The surface this binder covers belongs to a DUF4426 domain-containing protein from Gammaproteobacteria. It consists mostly of beta strands, with a cluster of aromatic side chains and several charged and polar neighbours.

Target sequence: MKTARVRSMYWVAALCLLALLASTVQANSFEYENYIFHYNALRTDELPAESTQKAGIQRSRNRGMINLALRQKQADGSTTAITAAISASAVNLNNQYRELSLREMRDGDAIYYIGDFPINNQETLRFQINVLPDGASKPFKVQFEKEFFTGP

Starting minibinder, 91 residues: SPDFSDAALLAFEDVAYELNILLKQKNPDAEFELELVEEREDGSFVFKLIVTDGDETKTHTLIVSITPNGNYAMKDEDDDTPYLFEPRPRQ

Co-folded model of the target and the binder:
């Protein structure tokens, strides 16, 4: 006599869907009060050549960059770019600290703060950002991290 | 003890994870205790943080809120500088 257990294949699909939904809330931004702080960290060779040329950045698998932008919500629900005093540092998992040099870039009405730096394969960097928006009485701090891979 | 929401309990875990990193970066020998004290009506959470370094002990009251896009804003009651951070990494 043969016995068999029926297994639901939809269990796997449901778990994958829940994981996918969770990942959609991982936007590269912090929304605080009327500010939206956008951030991105990637290798410089992941950008289009046009973008790196405009920013004066050497494309390399051995260099990383951060791109930061501060926007302010308006009463009509739109956002506008605003300037800020921004300082940035990176700390690796060995507590090796380094300050990052940022420069302000403008593209139409957009304002970005960009910094590039050497990276090592499988290096996780935690970025510590201090932001003082123009006209604000007090700063805020932002923390995010990125693991870099320099392989082919 | 109070009956805290799932969001408050998740925030406790995420805050504890972030604090462990921050405090060990500043002082690897420091230890800390974290207590979720209150879930406010406005959706923010109150934590008591006790940091011990040898014979020295410091107590902090932290106010933590969830940002609209699912991150955290944390500040010390005695320091009005907000600290914004992501939830801990997923497995």
């Amino acid at each position: 006599m043969k016995t068999a257990r029926v297994r639901s294949m939809y269990w796997v699909a449901a778990l994958c869907l829940l994981a996918l939904l969770a990942s959609t809330v991982q936007a590269n931004s912090f929304e605080y009060e009327n500010y939206i702080f956008h951030y991105n960290a990637l290798r410089t060779d992941e950008l289009p050549a046009e973008s790196t040329q405009k920013a004066g950045i050497q494309r390399s698998r051995n260099r990383g960059m951060i791109n930061l932008a501060l926007r302010q919500k308006q009463a009509d629900g739109s956002t506008t770019a605003i300037t800020a005093a921004i300082s940035a540092s990176a700390v690796n998992l060995n507590n090796q600290y380094r300050e990052l040099s940022l420069r302000e870039m403008r593209d139409g009405d957009a304002i970005y703060y960009i910094g590039d730096f050497p990276i090592n394969n499988q290096e996780t960097l935690r970025f510590q950002i201090n932001v003082l928006p123009d006209g604000a009485s007090k700063p805020f701090k932002v923390q995010f991290e990125k693991e870099f891979f320099t392989g082919p | 003890s109070p009956d805290f929401s799932d969001a408050a309990l998740l925030a406790f875990e995420d805050v504890a994870y972030e604090l462990n990193i921050l405090l060990k970066q500043k002082n690897p020998d420091a230890e800390f205790e974290l207590e979720l004290v209150e879930e406010r009506e406005d959706g923010s959470f109150v934590f008591k943080l006790i940091v011990t370094d040898g014979d020295e002990t410091k107590t902090h009251t932290l106010i933590v809120s969830i940002t609209p896009n699912g991150n955290y804003a944390m500040k010390d009651e005695d320091d009005d500088t907000p600290y914004l951070f992501e939830p801990r990494p997923r497995q």

The binder's fifth strand pairs with the target backbone at Lys141 and Gln143, its first helix lies against target Arg126, and a loop reaches target Ser29 and Glu31. All structures and binding outcomes here are computed, not measured. Each mutant is built on the best design so far, the incumbent, and compared with it.

## Mutant 1: P82D+R90I

Evaluate P82D+R90I: better binder, worse binder, or equivalent?

Result: A far worse predicted binder. Binder Pro82 rests against target Tyr32 and Phe140, while binder Arg90 only grazes the target. The mutant cannot be placed reliably. A charged aspartate may suit those rings poorly, but neither mutation is tested alone.

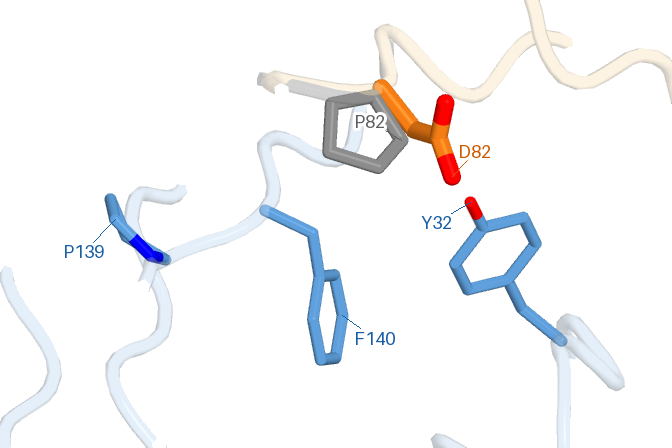
P82D overlaid on the incumbent's pose, with the old side chain gray, the new one orange, and target Tyr32, Pro139 and Phe140 blue. Only one of the repeated predictions is pictured each time, with dashes for its possible hydrogen bonds; the discussion ignores those that don't recur across predictions.

## Mutant 2: L84F

Does L84F reduce binding to the target?

Result: Yes, it reduces predicted binding. Leu84, on the binder's fifth strand, nestles among target Phe30, Tyr32, Phe140 and Val142. Phenylalanine keeps these partners, but the binder shifts and its Ala73 leaves target Tyr32. The ring may be too bulky.

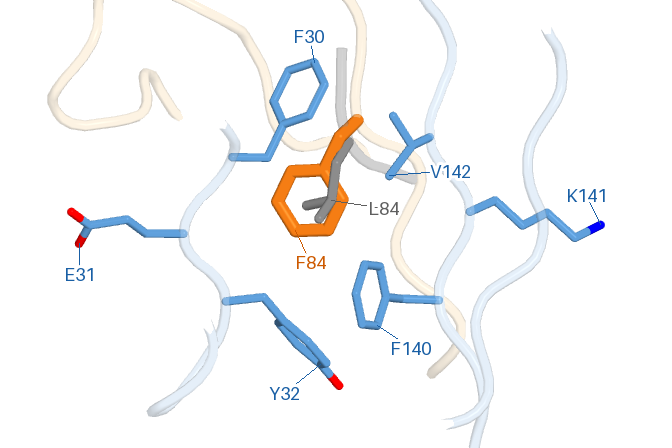
L84F among target Phe30, Tyr32, Phe140 and Val142.

## Mutant 3: F85Q+E86R

Suppose we introduce F85Q+E86R. What happens to binding?

Result: Predicted binding decreases sharply. Binder Phe85 skims target Phe30 and Gln143, and binder Glu86 touches target Phe30 and hydrogen-bonds to Tyr39. With no dependable model of the new complex, the cause stays open.

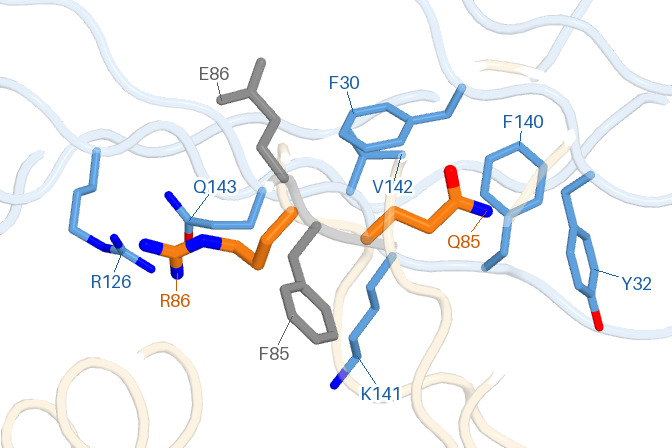
F85Q+E86R overlaid on the incumbent's pose near target Phe30 and Gln143.

## Mutant 4: I21V+L84Y

Is I21V+L84Y better, worse, or equivalent?

Result: Far worse, by prediction. Ile21 on the binder's helix leans on target Arg126, and binder Leu84 occupies the aromatic cluster. No trustworthy pose emerges. Tyrosine may crowd the cluster, as phenylalanine seems to, though the shorter valine could contribute.

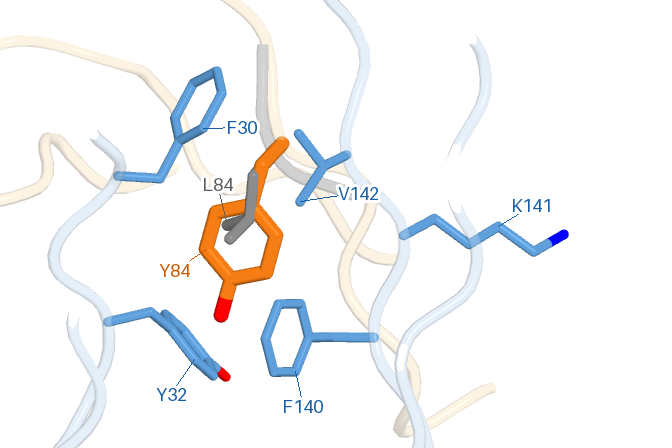
L84Y overlaid on the incumbent's pose among target Phe30, Tyr32 and Phe140.

## Mutant 5: K75M

Does K75M reduce binding?

Result: No, it increases predicted binding. Lys75, on the binder's fourth strand, sits near target Lys138, positive beside positive. Neutral methionine only brushes target Tyr32, so relief of repulsion is the likely benefit. Binder Glu86 also gains contact with target Phe144. This mutant becomes the incumbent.

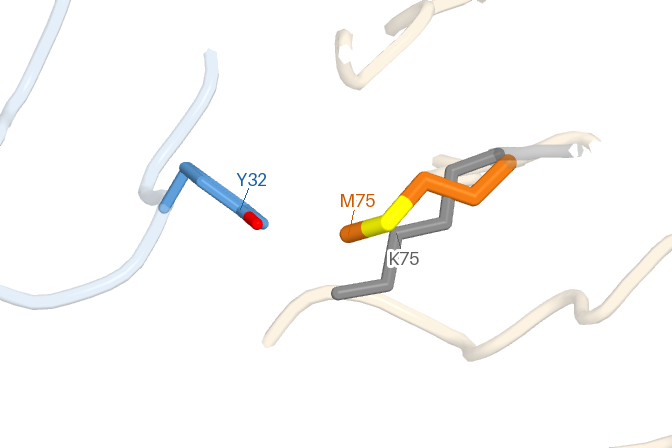
K75M beside target Tyr32.

## Mutant 6: Q25M

What happens to binding with Q25M?

Result: Predicted binding falls steeply. Gln25 on the binder's helix touches target Val91 and hydrogen-bonds to Gln128. Methionine lacks the amide for that bond, a plausible cause, although the mutant's position is too uncertain to confirm it.

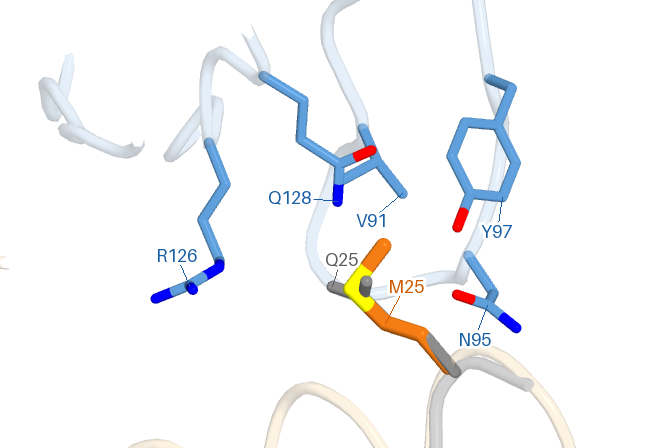
Q25M overlaid on the incumbent's pose near target Val91, Asn95 and Gln128.

## Mutant 7: A73L+E86Q

Evaluate A73L+E86Q: better, worse, or equivalent?

Result: About equivalent in predicted binding. Binder Leu73 meets target Tyr32 as alanine does, and binder Gln86 keeps glutamate's contacts with target Phe30, Tyr39 and Phe144. The pose shifts, parting binder Thr81 from target Pro139. Position 86 apparently needs no negative charge. The incumbent stays.

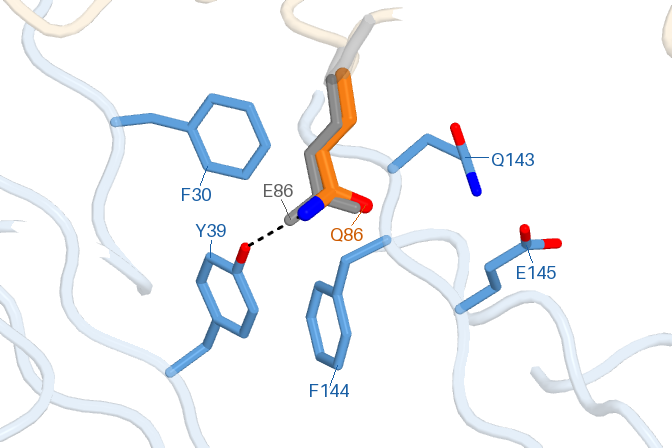
E86Q near target Phe30, Tyr39 and Phe144.

## Mutant 8: I21L+L84K

Does I21L+L84K weaken binding?

Result: Yes, predicted binding is much weaker. The mutations reshape the helix contact with target Arg126 and replace the leucine in the aromatic cluster, leaving no convincing pose. Burying lysine's charge is probably costly, but its effect is not isolated.

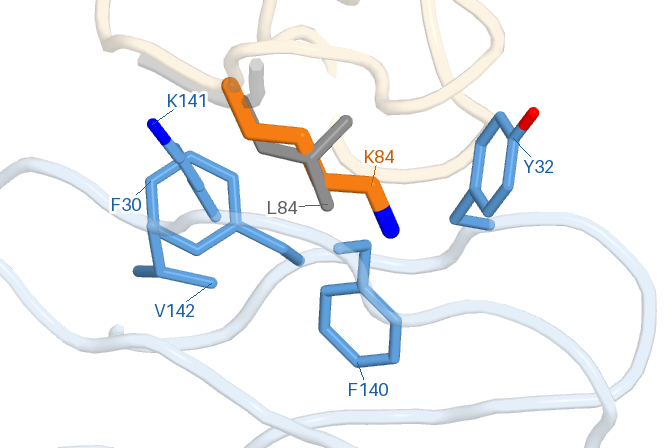
L84K overlaid on the incumbent's pose among target Phe30, Tyr32 and Phe140.

## Mutant 9: I21G+P82A

Suppose we make I21G+P82A. How does binding respond?

Result: Predicted binding drops greatly. The binder docks differently: its Gly21 has no lasting contact to replace the one with target Arg126, and its Ala82 meets target Phe30 instead of Tyr32 and Phe140. Both mutations remove packing surface and add flexibility, so either could be responsible.

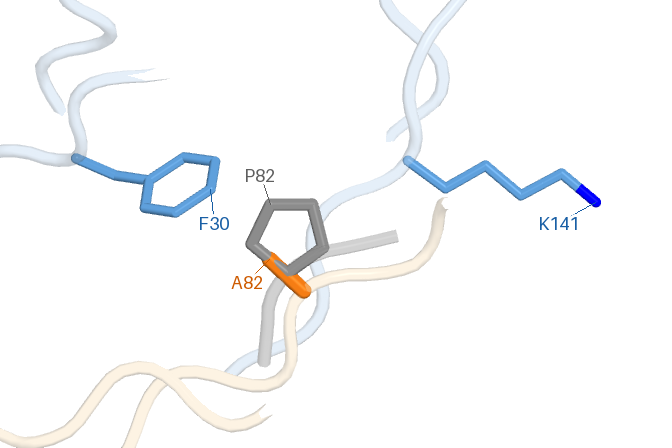
P82A near target Phe30 and Lys141, with the incumbent overlaid on the new pose.

## Mutant 10: Y83A

Is Y83A a better binder, a worse one, or equivalent?

Result: A worse predicted binder. Tyr83, on the binder's fifth strand, lies across target Lys141 and Gln143, whereas alanine hardly reaches Lys141. Binder Asp80 also loses its salt bridge to target Lys138, and binder Glu86 leaves target Phe144. New contacts between binder Asn69 and target Glu31 apparently cannot compensate.

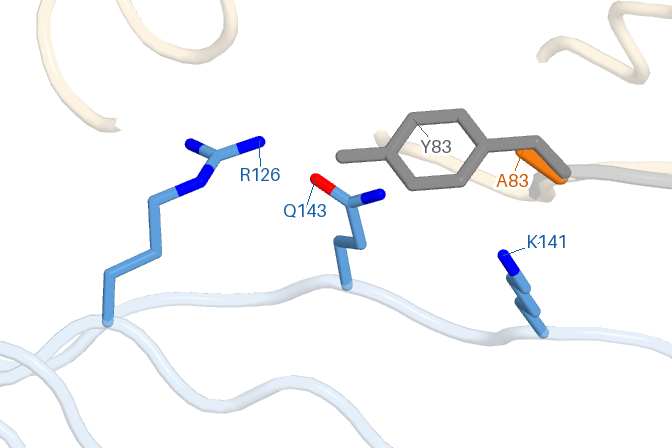
Y83A beside target Lys141 and Gln143.

## Mutant 11: Y83F+E86R

Does Y83F+E86R reduce binding?

Result: No, it increases predicted binding. Binder Phe83 retains tyrosine's packing, suggesting that the hydroxyl is dispensable. Binder Arg86 keeps target Phe30 and Tyr39, gives up Phe144, and hydrogen-bonds to the Ala27 backbone. Binder Asn69 gains a bond to the backbone of target Glu31. Neither mutation earns sole credit, and both join K75M in the incumbent. Suspicion for mutant 3 now leans toward F85Q.

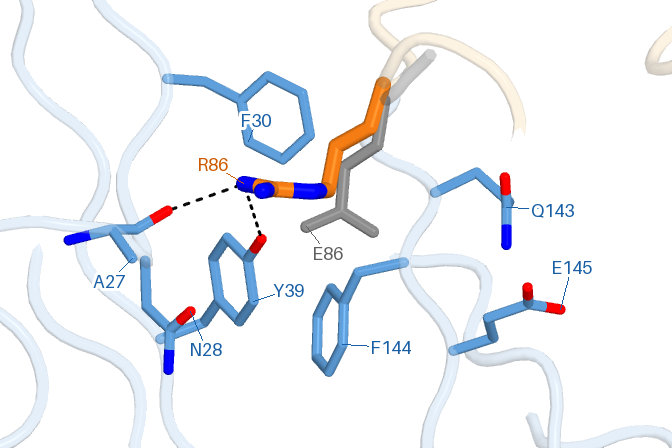
E86R near target Ala27, Phe30 and Tyr39.

## Mutant 12: E18L+F85E

What happens if we introduce E18L+F85E?

Result: Predicted binding decreases sharply. Glu18 on the binder's helix forms a salt bridge with target Arg126, which leucine cannot make, and the lightly contacting binder Phe85 becomes charged. No reliable pose is found, and either change may matter.

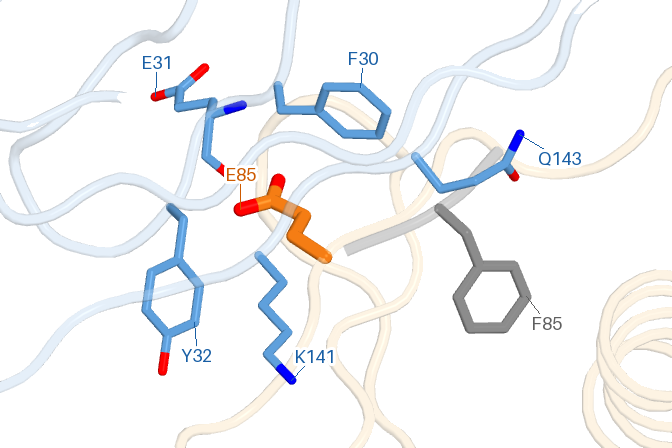
F85E overlaid on the incumbent's pose near target Phe30 and Gln143.

## Mutant 13: I21T+F85L

Evaluate I21T+F85L: better, worse, or equivalent?

Result: A far worse predicted binder. Binder Thr21 still touches target Arg126 and adds a hydrogen bond to it, while binder Leu85 skims the target as phenylalanine does. Binder Glu18 even gains a bond to target Gln143. These contacts do not explain the loss.

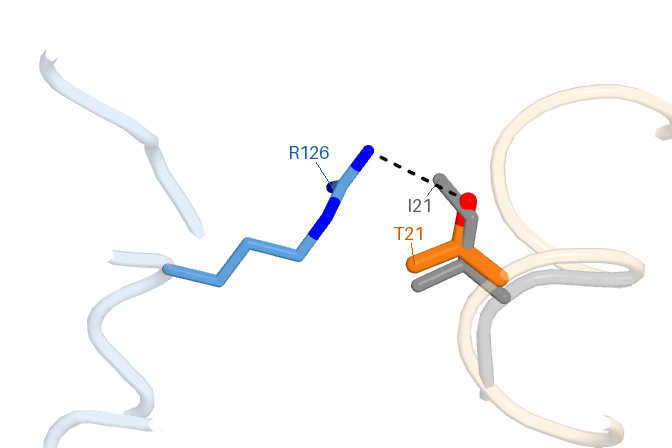
I21T beside target Arg126.

## Mutant 14: N69T

Does N69T reduce binding?

Result: Yes, it greatly reduces predicted binding. Asn69, in a binder loop, hydrogen-bonds to target Ser29 and to the backbone at Ser29 and Glu31. Threonine merely rests on Glu31, and binder Ala73 loses target Tyr32. The amide's reach and bonding geometry appear important.

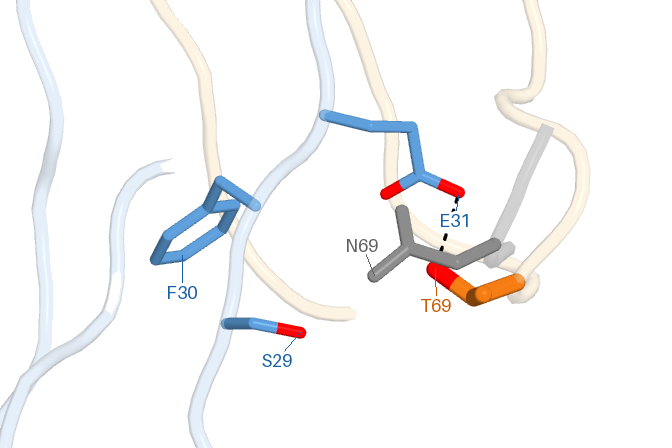
N69T beside target Ser29, Phe30 and Glu31.

## Mutant 15: F85N+R86H

Suppose we introduce F85N+R86H. What happens to binding?

Result: Predicted binding falls a long way. Binder position 85 remains a glancing contact, and His86 keeps target Phe30 and Tyr39 but misses Ala27. The binder shifts, gaining contacts with target Glu31 through Thr67 and Asn71 while its Asn69 loses hydrogen bonds and its Gln25 leaves target Val91. Either mutation could drive this.

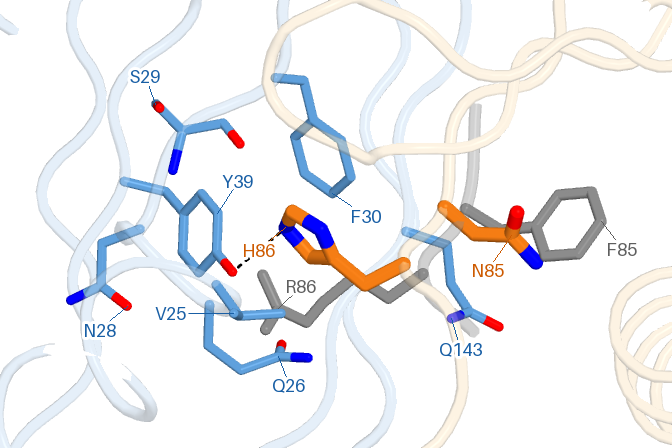
F85N+R86H near target Phe30, Tyr39 and Gln143.

## Mutant 16: T81N

Is T81N better, worse, or equivalent?

Result: Worse, by prediction. Thr81, in a binder loop, touches target Pro139 and Lys141, but asparagine keeps only Pro139. Threonine's methyl-bearing branch may fit better against the lysine's hydrocarbon stem.

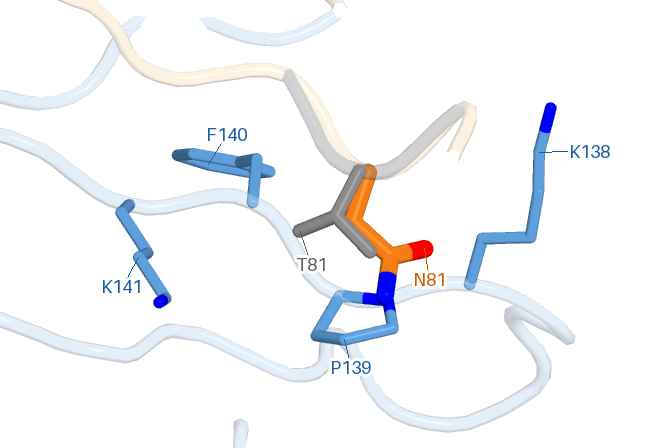
T81N near target Pro139 and Lys141.

## Mutant 17: E18D+F83G

Does E18D+F83G weaken binding?

Result: Yes, predicted binding weakens severely. Aspartate shortens the binder's reach toward target Arg126, and glycine removes the ring covering target Lys141 and Gln143. The complex cannot be modelled with confidence. Y83A suggests that losing the ring contributes.

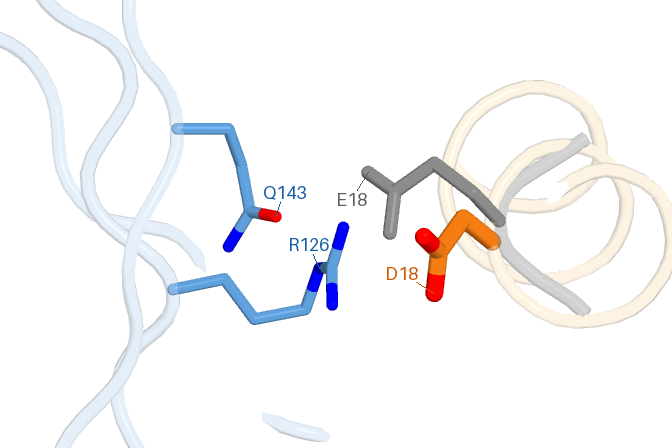
E18D overlaid on the incumbent's pose near target Arg126 and Gln143.

## Mutant 18: L84V

What happens to binding with L84V?

Result: Predicted binding decreases greatly. Valine preserves the strand pairing but no longer reaches target Phe140, and binder Arg86 loses its bond to target Ala27. Valine seems too short for a site where phenylalanine seems too large.

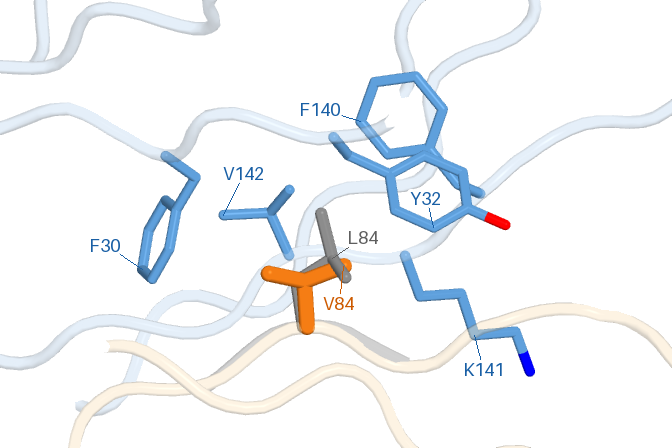
L84V among target Phe30, Tyr32, Phe140 and Val142.

## What this target wants

The best design carries K75M+Y83F+E86R. It has a confidently modelled interface and is predicted to bind far better than the start.

Final sequence: SPDFSDAALLAFEDVAYELNILLKQKNPDAEFELELVEEREDGSFVFKLIVTDGDETKTHTLIVSITPNGNYAMMDEDDDTPFLFRPRPRQ

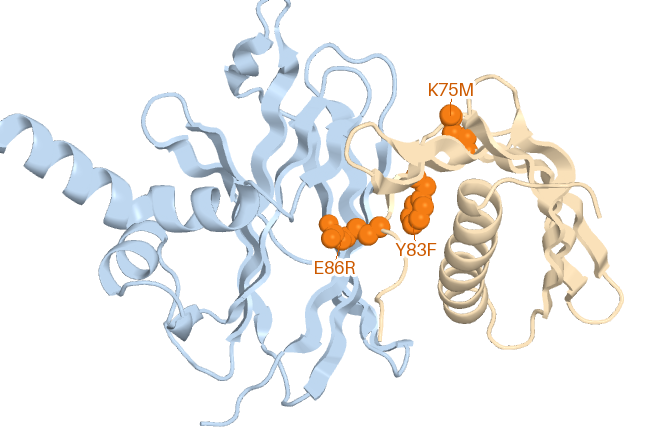
The final complex, with the target pale blue, the binder pale orange and the side chains of K75M+Y83F+E86R as orange spheres.

The predictions favor a binder strand paired with target Lys141 and Gln143, with leucine at binder position 84 filling the aromatic cluster. Every replacement there, whether larger, smaller or charged, fares worse alone or in combination. Alongside it, they favor an aromatic ring at 83 and threonine at 81.

Around this core, the predictions favor amides at binder positions 69 and 25. Asn69 bonds to target Ser29 and Glu31, while Gln25 lies against target Val91 and Asn95 in the final model, without its earlier bond to Gln128. Near target Lys138, neutral methionine is preferred at binder position 75. Binder position 86 accepts several long polar side chains that bond to target Tyr39, and the best design pairs Arg86 with Phe83.

Binder Glu18, Ile21, Pro82 and Phe85 are worth keeping, though the evidence comes only from double mutants, and Phe85's faint contacts do not explain its apparent importance. The predictions argue against placing positive charge beside target Lys138, stripping side chains from the paired strand, and giving up the loop's hydrogen bonds to the target backbone.